# Mutating a minibinder against a Porphyromonas DUF4248 protein

The target was a DUF4248 domain-containing protein from Porphyromonas.

Target sequence: MTQNQNTIQRQKAKYAVMTVKEVAVCYYPTYSPRYASQKFRRDIEEYPELKKALEAHGWQMNKRSFFPAHLDLLKQYLGAWDV

Starting binder: SRARSAAELREAARRLLALIRALARRHPEMGEFLLRRNRDAFREALAGEISWERFRHRAKFILSQMEDFLVAHGGEDALRIFRERAARFRRIIQ

Structure prediction before any mutation:
């Protein structure tokens, strides 16, 4: 990616919505986006404290996207993908 | 889902660090990335400041990322050895 696209992508990730697929490929970069998303959803499903925290902030398993508050929770519970 | 002692938590953290260090010998960039990404969790586990449930779920997630990486980059022998060690570790944190 070009330097401008990398800078924009980093800023977008801090303050913008990301899809479940986009987050999943950050944690699982060698899987296809579809398989990474499926695996990551199972990871959330099997982690009750994280799932409840996301739900308390308006997220549900059928949602396709995370808002910034959800991204913060994911980084807190699973480790940051952008370090 | 029983509570575990601080000593059990520290032992589990040390075992997971050993798995990451083993990966880091052949793949130092990935090893450093996993340590940096999870520095907070390891610090808290060694200090007894993270719950067992939060630690074991973070650990399972780290193992999944390590396996993903080794499938793509590690070769058959490294993946087999990792899977054997990871299976033993999963029984500890079950």
């Amino acid at each position: 990616m070009t330097q401008n696209q990398n800078t924009i992508q980093r800023q977008k990730a801090k303050y913008a919505v990301m899809t479940v697929k986009e987050v999943a490929v950050c944690y699982y970069p060698t899987y296809s986006p579809r398989y990474a998303s499926q695996k990551f959803r199972r990871d959330i499903e099997e982690y009750p404290e994280l799932k409840k925290a996301l739900e308390a902030h308006g997220w549900q398993m059928n949602k396709r996207s995370f808002f910034p508050a959800h991204l913060d929770l994911l980084k807190q519970y699973l480790g940051a993908w952008d370090v | 889902s029983r509570a575990r002692s601080a000593a059990e938590l520290r032992e589990a953290a040390r075992r997971l660090l050993a798995l990451i260090r083993a990966l880091a010998r052949r793949h130092p960039e990935m090893g450093e990335f996993l340590l940096r990404r999870n520095r907070d969790a390891f610090r808290e586990a060694l200090a007894g400041e993270i719950s067992w449930e939060r630690f074991r779920h973070r650990a399972k997630f780290i193992l999944s990322q390590m396996e993903d990486f080794l499938v793509a980059h590690g070769g058959e022998d490294a993946l087999r050895i990792f899977r054997e060690r990871a299976a033993r570790f999963r029984r500890i944190i079950q």

All structures and binding outcomes here were predicted by computation, and none was measured.

## 1. Arg37Met/Arg54Tyr/Phe61Ile

Arg37Met/Arg54Tyr/Phe61Ile scored far below the starting design, which served as the reference. In the reference, binder Arg37 hydrogen-bonded to the backbone of target Ala80, Arg54 lay against target Glu49 and Tyr77, and Phe61 nestled among target Tyr27, Tyr28, Phe40, Asp43 and Leu78. Isoleucine may have filled that largely aromatic pocket poorly, but the variant could not be placed reliably enough to tell.

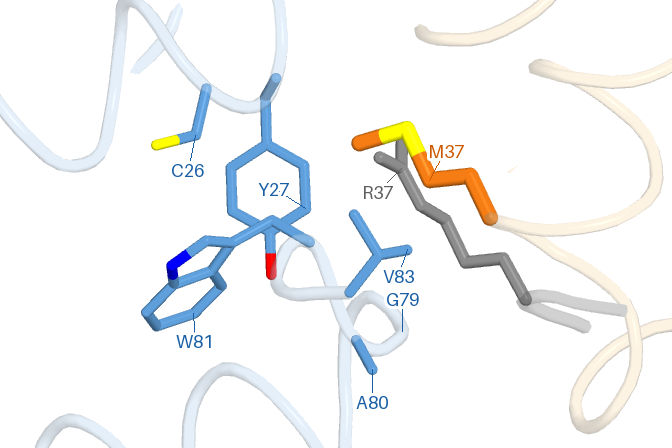
Arg37Met near target Gly79 and Ala80, with the old side chain gray, the new one orange and target residues blue. In every panel, a dashed line is a polar contact in that particular model; a bond that most other predictions lack is treated as absent in the text.

## 2. Arg54Lys/Phe61Gln

Predicted binding was much weaker with Arg54Lys/Phe61Gln. Lysine kept the positive charge near target Glu49, whereas glutamine offered a polar amide to a pocket that had held a hydrophobic ring. That seemed the harsher change, though no dependable complex emerged to confirm it.

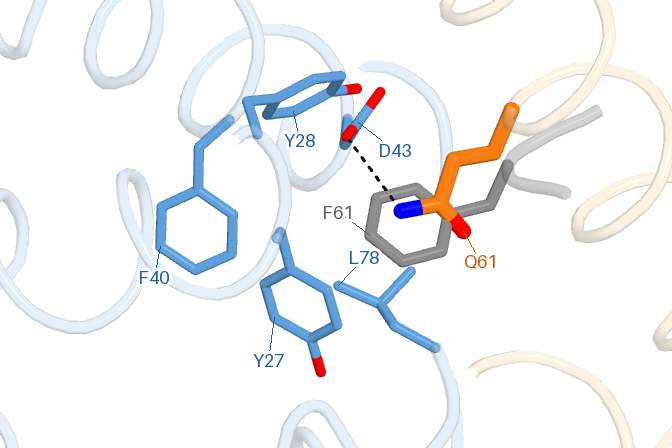
Phe61Gln among target Tyr27, Tyr28, Phe40, Asp43 and Leu78.

## 3. Arg36His/Phe61Arg/Asp68Ala

Arg36His/Phe61Arg/Asp68Ala was computed to be highly unfavorable. Binder Arg36 had only grazed target Val83, while Asp68 had hydrogen-bonded to target Thr30 and rested on Tyr28 and Tyr31. The new contacts were uncertain. Burying a charge in place of Phe61 could have been costly, even with target Asp43 nearby.

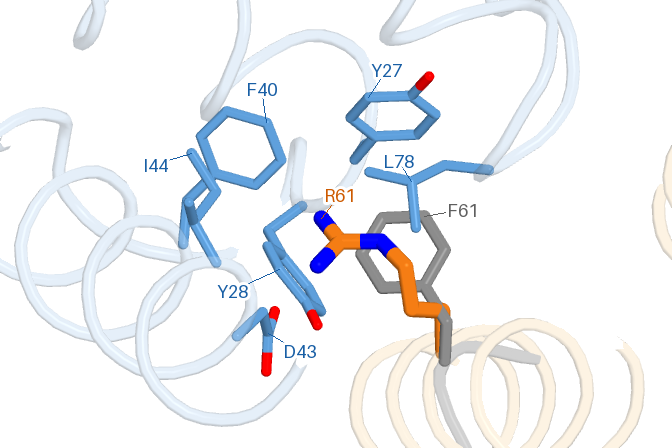
Phe61Arg overlaid on the reference pose, beside target Tyr27, Tyr28, Phe40 and Asp43.

## 4. Arg54Phe/His57Glu

The Arg54Phe/His57Glu variant was a far poorer predicted binder. Its Phe54 still touched target Tyr77 but no longer Glu49, and Glu57 lay on target Tyr47 as histidine had. Binder Ser64 gained a hydrogen bond to target Tyr28, while Phe61 lost touch with target Phe40. Both mutations made the binder more negative near target Glu46 and Glu49, a plausible electrostatic penalty.

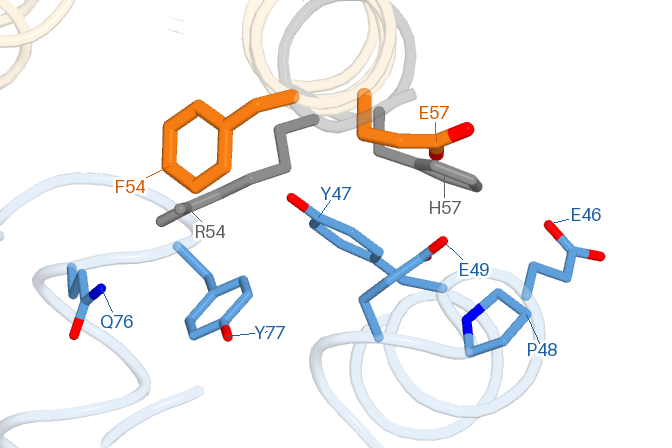
Arg54Phe and His57Glu with target Glu46, Tyr47, Glu49 and Tyr77.

## 5. Arg37Met/Arg58Lys/Phe61Met

Arg37Met/Arg58Lys/Phe61Met was predicted to impair binding severely. Binder Arg58 had hydrogen-bonded to the backbones of target Gln76 and Tyr77 and leaned on Leu78, at the end of a helix. Lysine keeps the charge but lacks arginine's broad, flat hydrogen-bonding group, and methionine at 61 is hydrophobic without being aromatic. With the variant's placement unresolved, these remained possible reasons only.

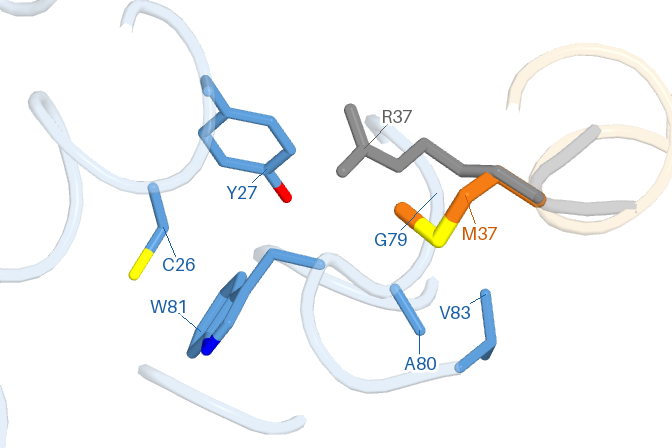
Arg37Met superimposed on the reference pose, near target Gly79, Ala80 and Trp81.

## 6. His57Trp/Arg58Gly/His73Ser

With His57Trp/Arg58Gly/His73Ser, the design scored far below the reference. Binder Trp57 spread across target Glu46, Tyr47 and Pro48, but Gly58 gave up arginine's bonds to the target backbone, and Ser73 lost a faint contact with target Thr30. Binder Arg36 and Arg54 gained hydrogen bonds to the target backbone as Arg37 lost its own. The added contacts apparently could not make up for the losses.

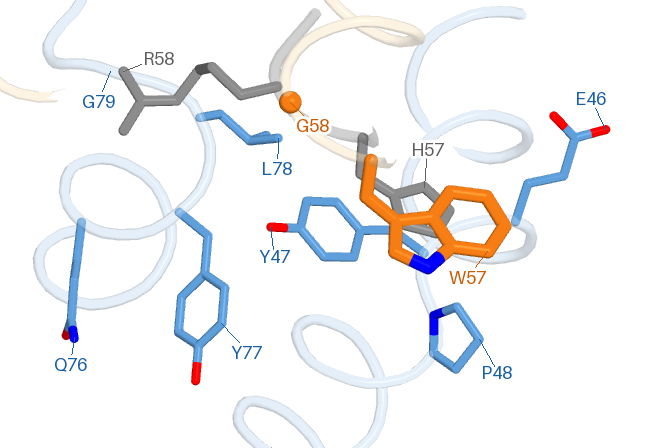
His57Trp and Arg58Gly with target Glu46, Tyr47, Pro48, Gln76 and Tyr77.

## 7. Arg36His/His57Phe/Arg58Trp

Arg36His/His57Phe/Arg58Trp made predicted binding much weaker, and gave no trustworthy bound arrangement. Phenylalanine could in principle have rested on target Tyr47 as binder His57 did. A rigid, neutral tryptophan, however, seemed unlikely to reproduce the bonds from Arg58 to the target backbone.

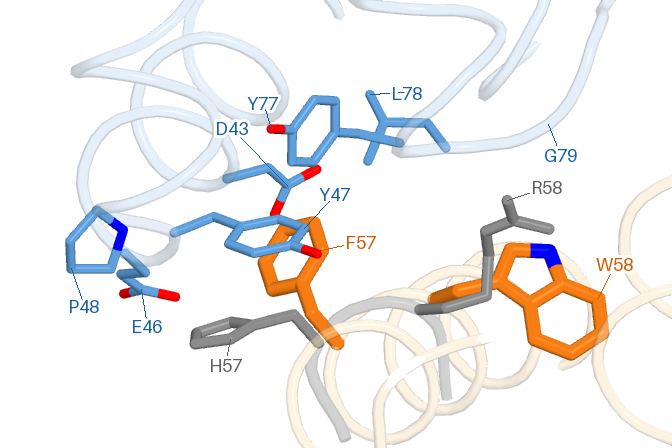
His57Phe and Arg58Trp near target Tyr47, Tyr77 and Leu78.

## 8. Arg37Tyr/Arg54Met/Arg58Thr

The combination Arg37Tyr/Arg54Met/Arg58Thr was computed to be strongly unfavorable. It stripped away the arginines facing target Glu49 and the stretch from Gln76 to Ala80. Where the replacements would sit was unclear, but the joint loss of positive charge and long-reaching hydrogen-bond donors was a reasonable explanation.

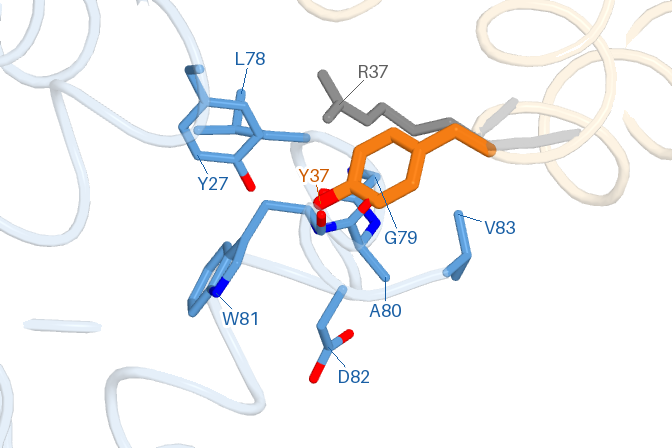
Arg37Tyr laid onto the reference pose, beside target Gly79, Ala80 and Trp81.

## 9. Arg58Ile/Ser64Val/Asp68Ile

Arg58Ile/Ser64Val/Asp68Ile produced a much poorer predicted binder. Binder Ser64 had sat against target Tyr28, between the hydrogen-bonding residues Arg58 and Asp68 on the third helix. None of the replacement side chains can hydrogen-bond, and all are beta-branched, which helices tend to disfavor. Either property might have mattered, but the modelled complex was too uncertain to say.

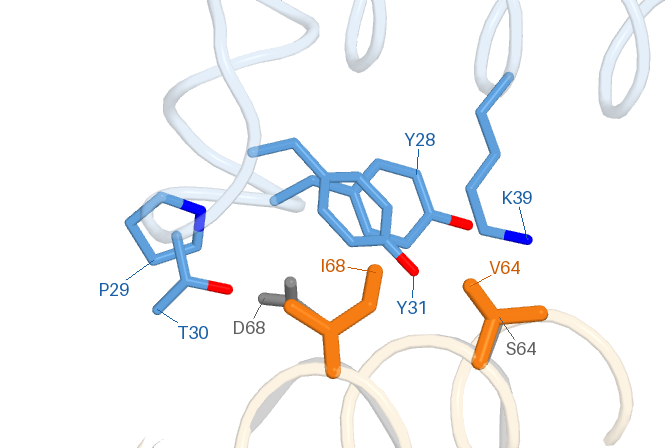
Asp68Ile and Ser64Val overlaid on the reference pose, with target Tyr28, Thr30, Tyr31 and Lys39.

## 10. Arg37Gln/Phe61Trp/Ala72Asn

Predicted binding weakened sharply with Arg37Gln/Phe61Trp/Ala72Asn, and no convincing binding geometry was found. Tryptophan preserved aromatic character but may have been too bulky for the pocket around binder Phe61. The variant also removed the charge at 37 and put a polar amide where Ala72 had met target Thr30, so ring size was not tested alone.

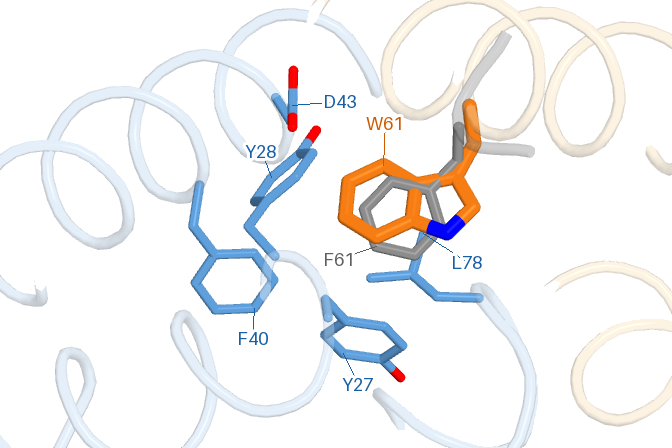
Phe61Trp among target Tyr27, Tyr28, Phe40, Asp43 and Leu78.

## 11. Phe69Tyr/Ala72Val/Phe89Tyr

Phe69Tyr/Ala72Val/Phe89Tyr was predicted to improve binding and became the new reference. Binder Tyr69 reached target Thr30, where phenylalanine had made no lasting contact, and Val72 covered target Tyr31 as well as Thr30. Position 89 stayed off the interface. Fuller packing against this target loop may have helped, although no mutation was isolated.

Elsewhere, binder Arg36 gained a hydrogen bond to the backbone of target Val83, and Ser64 to target Tyr28. Binder Arg37 let go of target Gly79 and Ala80, and the Asp68 backbone lost its bond to target Thr30.

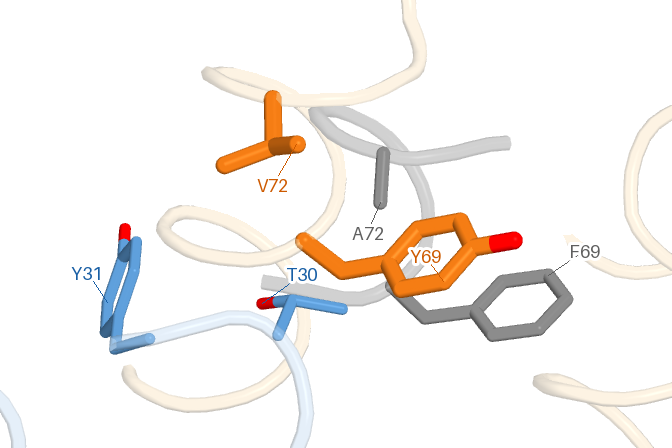
Ala72Val and Phe69Tyr beside target Thr30 and Tyr31.

## 12. Arg54Trp/Asp68Trp/His73Ser

Arg54Trp/Asp68Trp/His73Ser scored far below the new reference. In that reference, binder Arg54 formed a salt bridge with target Glu49 and a hydrogen bond to Tyr77, while Asp68 did likewise with target Lys39 and Tyr31. The tryptophans still lay against the tyrosines but lost these side-chain bonds, and Ser73 only brushed target Thr30. Bulk appeared to be a poor substitute for polar pairing.

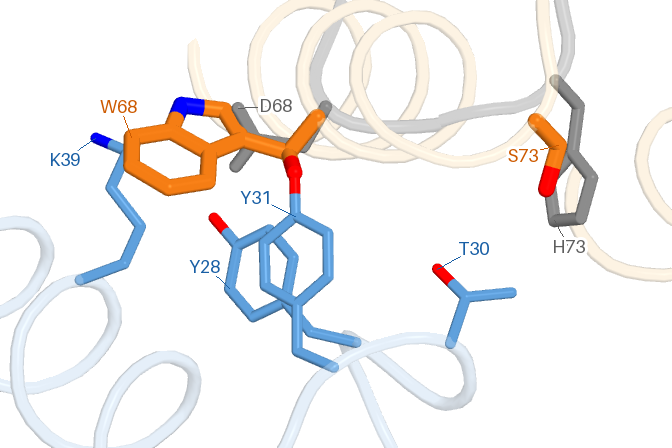
Asp68Trp and His73Ser with target Tyr28, Thr30, Tyr31 and Lys39.

## 13. Arg54Asp/Gln94Asp

The pair Arg54Asp/Gln94Asp was computed to be very unfavorable. Binder Asp54 hydrogen-bonded to target Tyr47, abandoning Glu49 and Tyr77, while position 94 had no persistent target contact before or after. The visible change was thus a charge reversal near target Glu49, which plausibly turned attraction into repulsion, though an indirect effect of Asp94 could not be excluded.

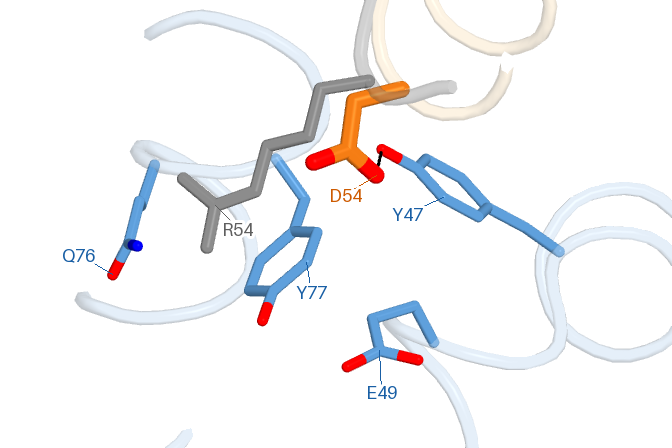
Arg54Asp with target Tyr47, Glu49, Gln76 and Tyr77.

## 14. Arg37Tyr/His57Asn/Gln65Phe

Arg37Tyr/His57Asn/Gln65Phe was a far poorer predicted binder. In the reference, binder Arg37 hydrogen-bonded to the backbones of target Cys26 and Trp81 and lay along Trp81 and Val83. His57 touched target Tyr47, and Gln65 target Tyr28. Tyrosine would probably struggle to bridge those backbone sites, but the variant had no well-defined placement from which to judge.

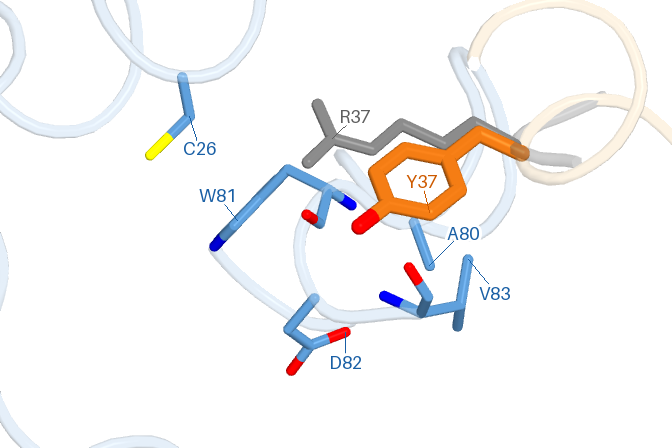
Arg37Tyr superimposed on the reference pose, near target Cys26, Trp81 and Val83.

## 15. Asp68Ala/Val71Glu

Predicted binding was much stronger with Asp68Ala/Val71Glu, and both mutations were carried into the reference. Binder Ala68 stayed against target Tyr28 and Tyr31, and its backbone hydrogen bond moved from Tyr31 to Thr30. Aspartate's salt bridge to target Lys39 and side-chain bond to Tyr31 disappeared, but Glu71 now hydrogen-bonded to Tyr31, where valine had made no stable contact.

The pair may have divided the work, with helix-favoring alanine fitting close to the target and glutamate supplying the polar bond. Asp68Ala had also appeared in variant 3, where accompanying mutations could have masked any benefit.

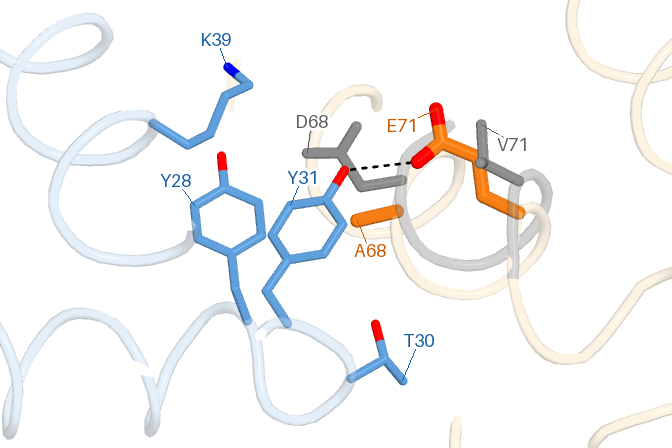
Asp68Ala and Val71Glu with target Tyr28, Thr30, Tyr31 and Lys39.

## 16. Gln65Glu/Tyr69Lys/Glu71Leu

Gln65Glu/Tyr69Lys/Glu71Leu was predicted to impair binding greatly. Binder Glu65 only skimmed target Tyr27 and Tyr28, where glutamine had packed, and Leu71 touched target Tyr31 without a hydrogen bond. Position 69 had marginal contact with target Thr30 both before and after. The binder also shifted, costing Arg36 and Arg37 their bonds to target Val83 and Trp81, so the penalty may have been spread across the interface.

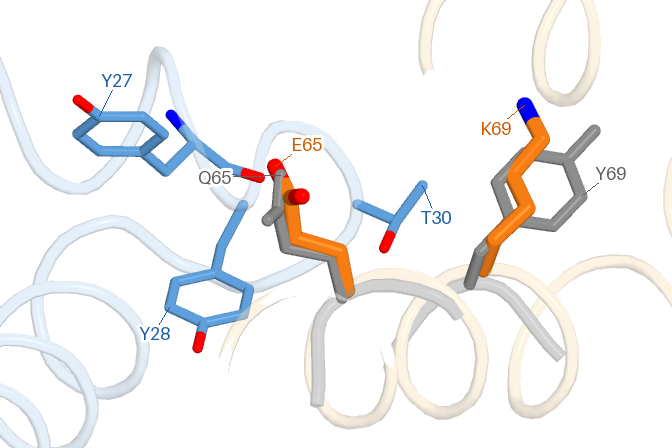
Gln65Glu and Tyr69Lys near target Tyr27, Tyr28 and Thr30.

## 17. Phe33Arg/His57Tyr/Ala68Asp

Phe33Arg/His57Tyr/Ala68Asp scored about level with the reference and was not kept. Binder Tyr57 extended from target Tyr47 to Pro48, Asp68 recovered its bonds to target Lys39 and Tyr31, and position 33 remained peripheral. Binder Arg58 lost its hydrogen bond to target Gln76. Gains and losses may have cancelled, and aspartate at 68 appeared tolerable in this setting, with Glu71 present.

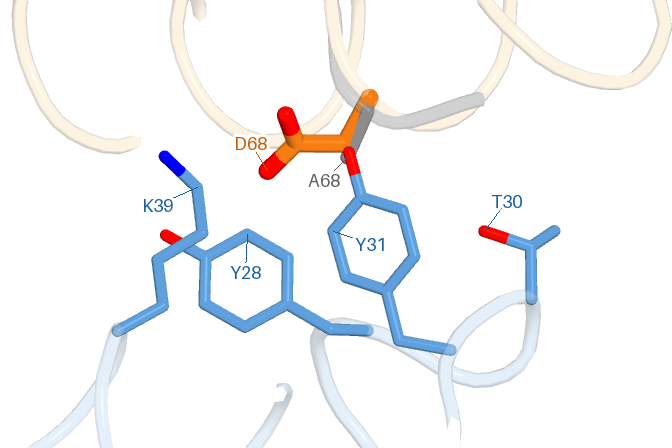
Ala68Asp with target Tyr28, Thr30, Tyr31 and Lys39.

## 18. Asn38Gln/Arg58Gln/Phe61Lys

With Asn38Gln/Arg58Gln/Phe61Lys, predicted binding was far weaker. The binder docked differently: Gln58 met target Tyr28 and Tyr31 instead of the helix end, Lys61 lay against target Tyr27 and Trp81, and position 38 lost its light touch on target Leu78. Replacing the pocket-filling ring and its neighboring arginine together probably removed what had held the original orientation.

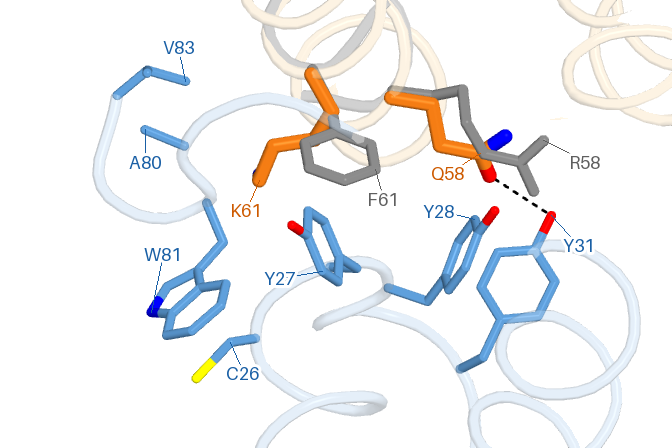
Phe61Lys and Arg58Gln near target Tyr27, Tyr28, Tyr31 and Trp81, with the reference binder laid onto the new pose.

## 19. Arg58Ser/Glu71Leu

Arg58Ser/Glu71Leu was computed to be markedly unfavorable, scoring far below the reference. Binder Ser58 scarcely reached target Tyr77, and Leu71 only grazed target Tyr31, so both positions lost their hydrogen bonds. New bonds from binder Arg37 and His57 to the backbones of target Ala80 and Glu46 apparently did not compensate.

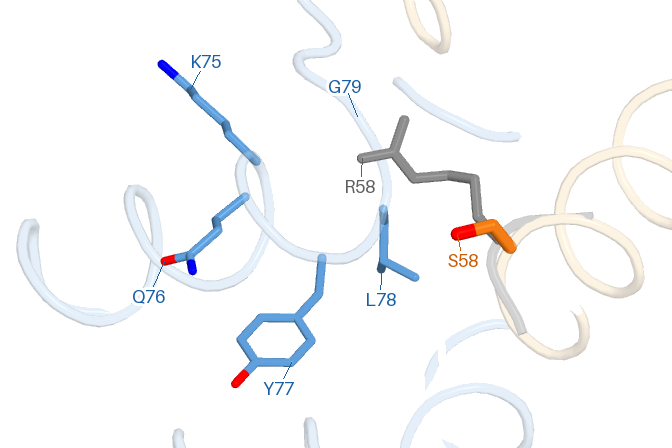
Arg58Ser beside target Gln76, Tyr77 and Leu78.

## The final design and what the target wants

The best design was variant 15, a far better predicted binder than the start, with a confidently modelled interface. Altogether it carried Asp68Ala/Phe69Tyr/Val71Glu/Ala72Val/Phe89Tyr.

Final binder: SRARSAAELREAARRLLALIRALARRHPEMGEFLLRRNRDAFREALAGEISWERFRHRAKFILSQMEAYLEVHGGEDALRIFRERAARYRRIIQ

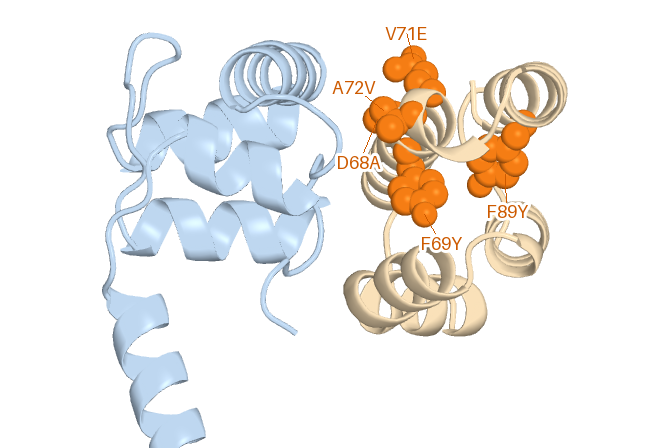
The final complex, with the target pale blue, the binder pale orange and side chains that differ from the start as orange spheres.

Because every variant combined mutations, preferences at single positions are inferences. The predictions favored phenylalanine at binder position 61, in the pocket formed by target Tyr27, Tyr28, Phe40, Asp43 and Leu78. Around it they favored arginines: at 58 for the backbone of target Gln76 and Tyr77, at 54 for target Glu49 and Tyr77, and at 36 and 37 for the target backbone at Val83, Trp81 and Cys26. Histidine, or perhaps tyrosine, suited position 57 against target Tyr47.

The predicted gains came around target Thr30 and Tyr31. There the favored binder combination was a compact alanine at 68, a hydrogen-bonding glutamate at 71 and a small hydrophobic valine at 72, with Tyr69 at the edge and polar Ser64 and Gln65 against target Tyr28.

The predictions argued against acidic residues facing target Glu49, and against trading hydrogen bonds at binder positions 54, 58 or 71 for hydrophobic bulk. Every variant that replaced Arg37, Arg54, Arg58 or Phe61 scored far lower, even when the substitution looked conservative.